Side-chain chemistry of a minibinder against a Hahellaceae eCIS core domain-containing protein

This site on the eCIS core domain-containing protein from Hahellaceae mixes leucines and aromatic rings with arginines, histidines and exposed loop backbone. A binder has to cover the nonpolar surface while compensating any polar group that it takes away from water.

The target sequence is: MVYSLDARRHCTPVQASFLGGPMTVRLLRPGRPLPEEVKTTLAPYIAEIDLQRARTHIGIPWYVYGKPCAFTFGHHIYFAPGRYDPESPNGIALIAHELKHVQQFREDGRAGMSANYLYQYAKGRMRRKGHYAAYLDIAYEEAARSLQARVAADLIS

The starting design, an 86-residue minibinder, is: DKLEKIRKLFSELMSSMKSLVENYKGGNLEELQDKLNKAVFDYMTEIMKEYKKVVKTPKDKMEFAKMYMDFLSTTSDVADVLDELQ

Predicted structure:
Amino acid sequence: MVYSLDARRHCTPVQASFLGGPMTVRLLRPGRPLPEEVKTTLAPYIAEIDLQRARTHIGIPWYVYGKPCAFTFGHHIYFAPGRYDPESPNGIALIAHELKHVQQFREDGRAGMSANYLYQYAKGRMRRKGHYAAYLDIAYEEAARSLQARVAADLIS
Amino acid sequence: DKLEKIRKLFSELMSSMKSLVENYKGGNLEELQDKLNKAVFDYMTEIMKEYKKVVKTPKDKMEFAKMYMDFLSTTSDVADVLDELQ
Repeated sequence: MVYSLDARRHCTPVQASFLGGPMTVRLLRPGRPLPEEVKTTLAPYIAEIDLQRARTHIGIPWYVYGKPCAFTFGHHIYFAPGRYDPESPNGIALIAHELKHVQQFREDGRAGMSANYLYQYAKGRMRRKGHYAAYLDIAYEEAARSLQARVAADLIS
Repeated sequence: DKLEKIRKLFSELMSSMKSLVENYKGGNLEELQDKLNKAVFDYMTEIMKEYKKVVKTPKDKMEFAKMYMDFLSTTSDVADVLDELQ
């Protein structure tokens, strides 16, 4: 499972009624391309192919563990309601974090990245680390956090 | 194999998702999306119910995670098809 640095933050489910009416939330649906302004801003950090093919969605699928503020699989990025903010430095930095995962999925393949991610998470848990500490030790997440921090610092300064 | 039911449920779900997309003959795309999301809701509800009953050890959790990642890969493939159909 892929998380952002905000995974522990409570993200109130927008879909409170979906147990009674799941058809009103089309979590399997087309995504939207990134805004051109975001692509221009992130061009120094992220390969063009990943910027162009990324697809954004509002709403974390209900079956995603941990209630993260953002979730990426392949080139599809899902944001908790209210967490997609393409106009603020921190919002753009979160988008960059998820785009790093898009790159990692492209480079390692969906199967390869999934296997490596689970291996590294399990290794952390076998060393008796808690869930969050094991999550933080995953190399994919470390790389994404590092990029997020760099983008945030650059845009704020 | 105490995870056999979970394996069967994931397999059936992924097959159902692929079949719905492959058999789409045009028409109301929202209806296709509704069918896909209902299948996911129905199967994942049963999978999570079974998870609570049988998934206990770290080995069980790892085997479940592998099946779950295959399901996520299938959802990504379906999302790509929906992009092409819109």

The binder meets the target mainly through its second and third helices. Each step makes one substitution in the working design, the best design so far, and is judged against it. All structures and outcomes here are computed predictions, untested by experiment.

The first step, D77N, looks like a setback for predicted binding. Binder Asp77, in helix 3, forms a salt bridge with Arg110 on a target helix. Asparagine is about the same size and still hydrogen bonds to that arginine, so the missing negative charge is the likely cause. Asp77 stays.

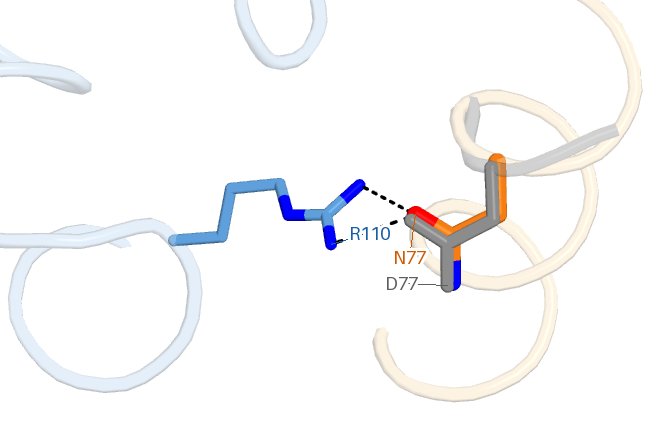
D77N beside target Arg110, with the old side chain in gray, the new one in orange and the target in blue. Each close-up shows one of several predicted models, with close polar atoms joined by dashes; only those that persist from model to model count as bonds in the text.

Against the target, D80N makes for a worse predicted binder. Binder Asp80, further along helix 3, hydrogen bonds to target His75 and His76, and asparagine does the same. The contacts do not explain the loss, although a neutral amide may be a weaker partner for these histidines than a carboxylate.

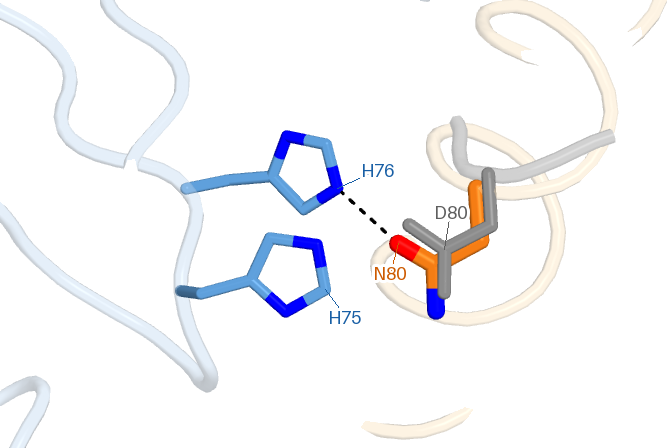
D80N with target His75 and His76.

With Q33R, predicted binding moves sharply downward. Binder Gln33, in helix 2, lies against target Arg26 and Arg29. Arginine instead touches target Pro30 and hydrogen bonds to the backbone of target Leu28, while binder Asn37 loses its own bond to that backbone. A positive charge is probably unwelcome beside this arginine-bearing loop, and the disturbance to Asn37 may add to the cost.

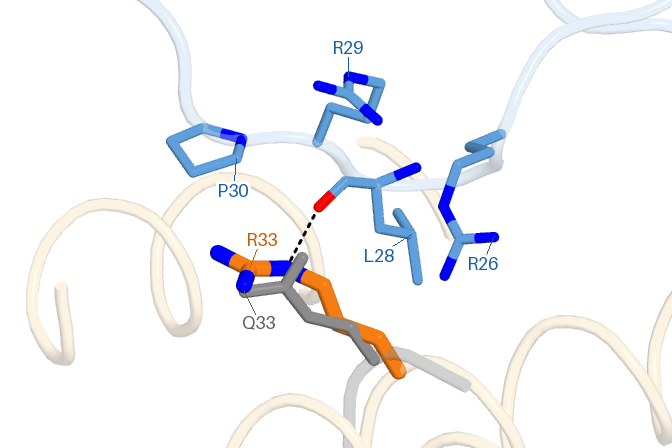
Q33R with target Arg26, Leu28, Arg29 and Pro30.

T75G is expected to bind more loosely than the working design. Binder Thr75, in helix 3, rests against target Leu28, whereas glycine only grazes Leu27 and Leu28. Other binder residues pick up contact with Leu28, but binder Glu30 loses its salt bridge to target Arg26, and binder Asn37 its hydrogen bond to the Leu27 backbone. Removing the side chain may change how the loop sits, and glycine also tends to destabilize helices.

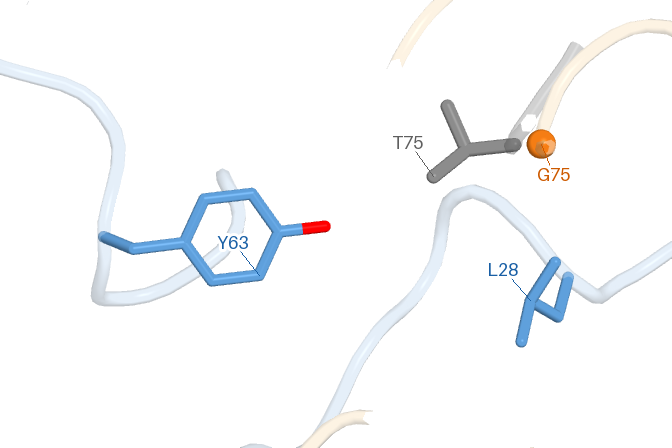
T75G with target Leu28 and Tyr63.

The S76T mutant looks like a wash in the predictions. Binder Ser76, in helix 3, both touches and hydrogen bonds to target Arg110. Threonine keeps the contact without the bond, which suggests that this bond contributes little or is offset by small packing changes elsewhere. The working design keeps serine.

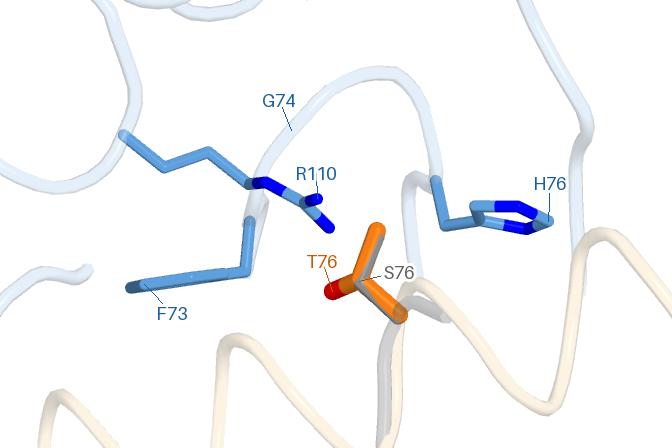
S76T with target Phe73, Gly74, His76 and Arg110.

D77Y makes for a weaker binder, as modelled. The salt bridge from binder Asp77 to target Arg110 gives way to a glancing contact from tyrosine, and binder Ser73 loses its backbone hydrogen bond to the same arginine. Binder Asp80 forms a salt bridge with Arg110 instead, but that apparently does not make up for a bulky, neutral ring at position 77.

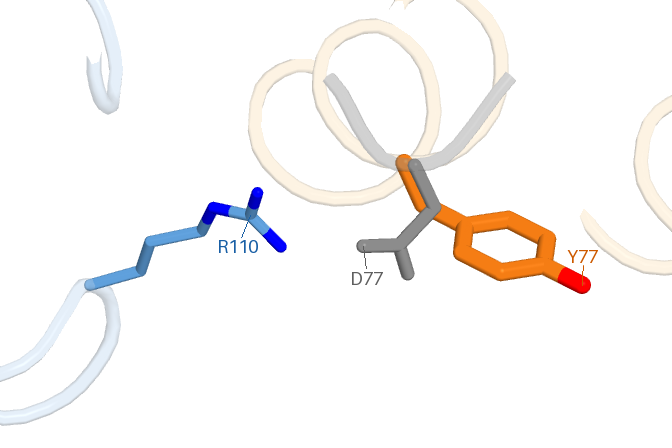
D77Y with target Arg110.

For A79L, the direction of predicted binding is upward. Binder Ala79, in helix 3, reaches only target His76. Leucine keeps that contact and extends to Leu28 and Arg29 in the target loop and to His57 and Tyr78 on its strands. The larger nonpolar side chain seems to fill space that a methyl group leaves open, outweighing some lost packing elsewhere. Leu79 joins the working design.

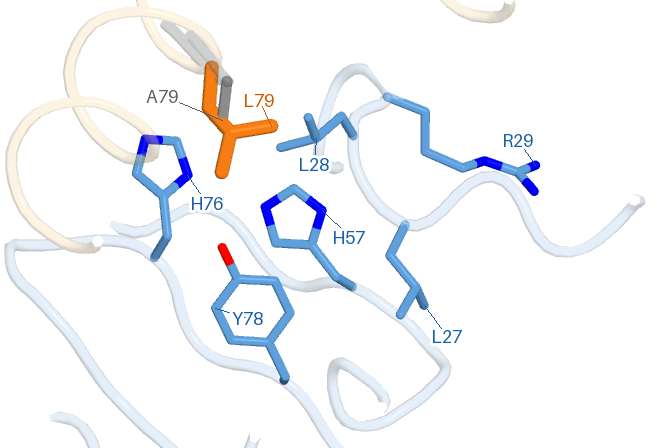
A79L with target Leu28, Arg29, His57, His76 and Tyr78.

D80S is computed to bind less tightly than the new working design. Binder Asp80 hydrogen bonds to target His75 and His76, while the shorter serine hardly reaches them. Since asparagine keeps those bonds and also does worse, the position probably benefits from the charge of aspartate as well as its reach.

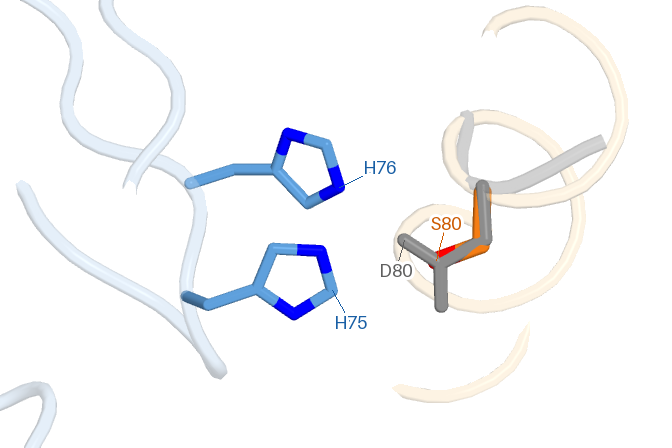
D80S with target His75 and His76.

The N37D mutant looks like an improvement in predicted binding. Binder Asn37, in helix 2, sits against target Arg26 and Leu28 and hydrogen bonds to the backbone of Leu27 and Leu28. Aspartate preserves all of this and adds a salt bridge to target Arg29, which also gains a hydrogen bond from binder Gln33 and a salt bridge from binder Asp34. The likely benefit is a complementary charge with almost no change of shape. Asp37 is carried forward with Leu79.

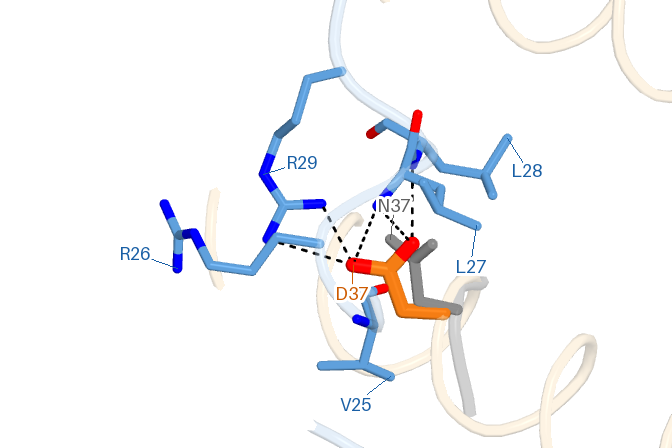
N37D with the target loop from Val25 to Arg29.

Against the target, S73T leaves predicted binding about unchanged. Binder Ser73, in helix 3, touches target Phe73 and hydrogen bonds through its own backbone to target Arg110. Threonine stays against Phe73 and trades the bond for packing against Arg110, apparently an even exchange. Serine is retained.

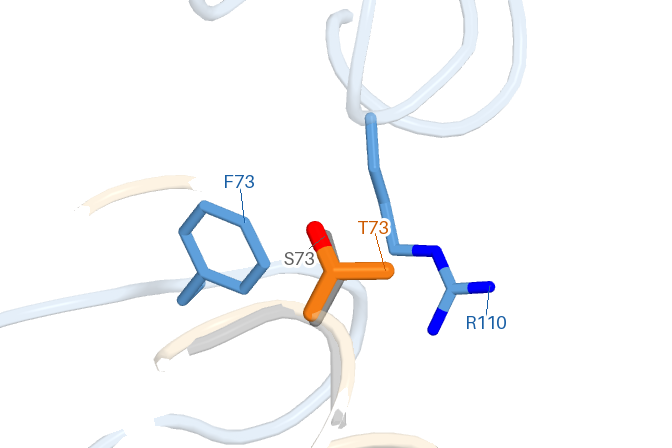
S73T with target Phe73 and Arg110.

D37H sends predicted binding downward. Histidine touches target Leu27 and still bonds to its backbone, but lacks the aspartate's bond to the Leu28 backbone and its salt bridge to Arg29. Binder Gln33 also loses its hydrogen bond to Arg29, and binder Asp83 its salt bridge to target Arg55. A larger, mostly neutral ring seems unable to sustain the polar network around this loop.

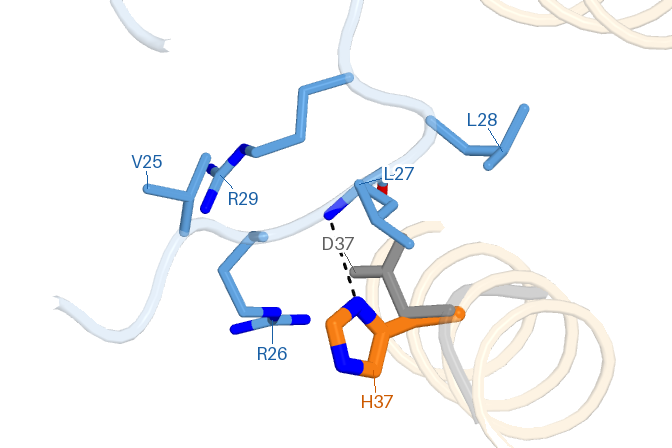
D37H with the target loop from Val25 to Arg29.

F71N is expected to bind far more loosely than the working design. The binder's Phe71, in helix 3, lies against target Tyr63, whereas asparagine makes no lasting contact with the target. Binder Met48 also comes away from Tyr63, and binder Asp80 loses its bond to target His76. The phenyl ring probably supports a nonpolar cluster around the tyrosine, a role that a small polar amide cannot fill.

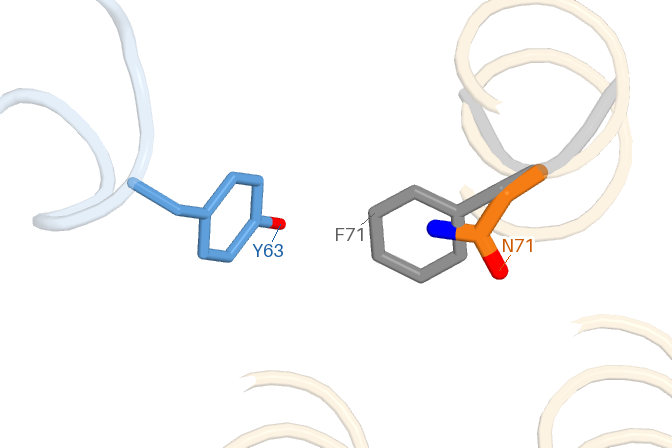
F71N with target Tyr63.

The D37W mutant looks like a large setback in the predictions. Tryptophan lies against target Met23, Arg26 and Leu27 and hydrogen bonds to the backbone of Val25. It gives up the aspartate's bonds to the Leu27 and Leu28 backbone and the salt bridge to Arg29, and binder Leu79 loses touch with Arg29 too. Taken with histidine, this suggests that added surface is a poor replacement for a compact polar fit here.

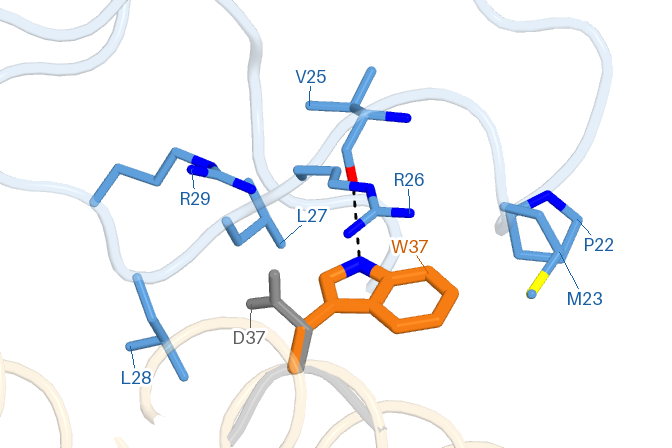
D37W with target Met23 and the loop from Val25 to Arg29.

Q86W makes for a poorer predicted binder. Gln86, the binder's C-terminal residue just beyond helix 3, rests on target Pro30. Aromatic rings often stack well on proline, but this tryptophan finds no stable contact, and binder Asp83 also parts from Pro30. The chain end may be poorly placed to hold so large a ring against the target.

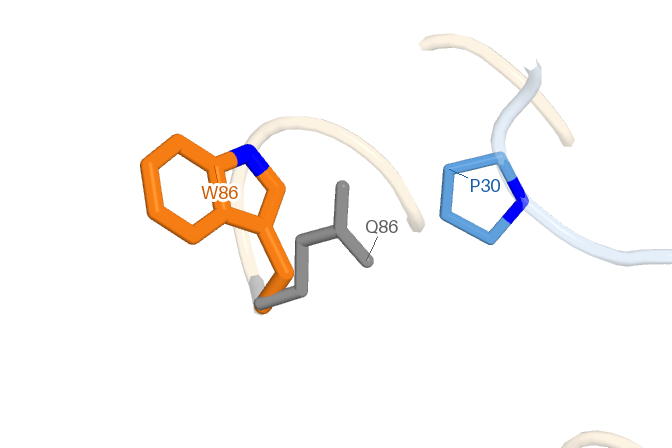
Q86W with target Pro30.

With D77S, predicted binding falls steeply. Serine replaces the salt bridge to target Arg110 with a hydrogen bond. Binder Ser73 now bonds to that arginine through its side chain instead of its backbone, and binder Gln33 and Asp80 lose their bonds to target Arg29 and His76, respectively. Asparagine, tyrosine and serine all remove the charge at position 77 and all do worse, which points to the salt bridge, though the contacts do not clearly explain why serine costs the most.

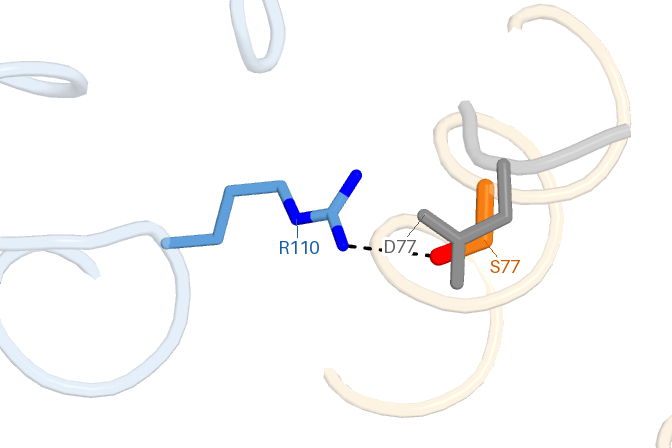
D77S with target Arg110.

The best design overall carries A79L and N37D and is predicted to be a far better binder than the start, with a confidently modelled interface. Its sequence is: DKLEKIRKLFSELMSSMKSLVENYKGGNLEELQDKLDKAVFDYMTEIMKEYKKVVKTPKDKMEFAKMYMDFLSTTSDVLDVLDELQ

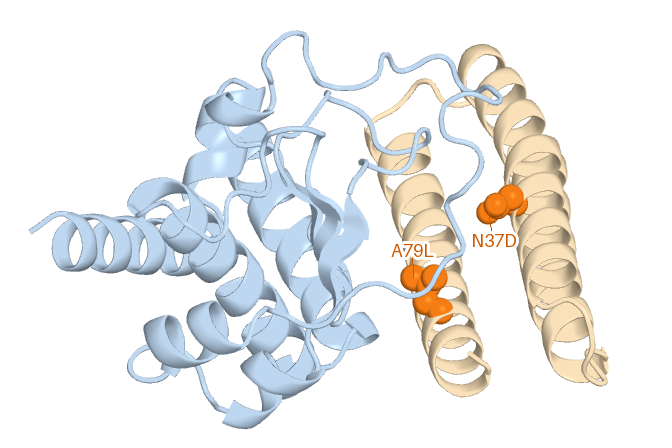
The whole final complex, with the target in pale blue, the binder in pale orange and the side chains from N37D and A79L as orange spheres.

The predictions favor a binder that meets this target's arginines and histidines with compact acidic side chains. Binder Asp37 pairs with target Arg29 while bonding to the neighboring loop backbone, binder Asp77 pairs with target Arg110, and binder Asp80 bonds to target His75 and His76. They also favor nonpolar bulk in particular places: leucine at binder position 79, between target Leu28, Arg29 and His76, and phenylalanine at binder position 71, against target Tyr63. Binder Met44, Tyr68 and Leu72 also cover target aromatics, and binder Met62, Ala65 and Met69 cover target Leu118, though no step varies them.

Binder positions 73 and 76 each accept serine or threonine about equally. The predictions argue against removing the charge at 77 or 80, placing arginine at 33, putting a ring at 37 or tryptophan at 86, and giving up packing through asparagine at 71 or glycine at 75.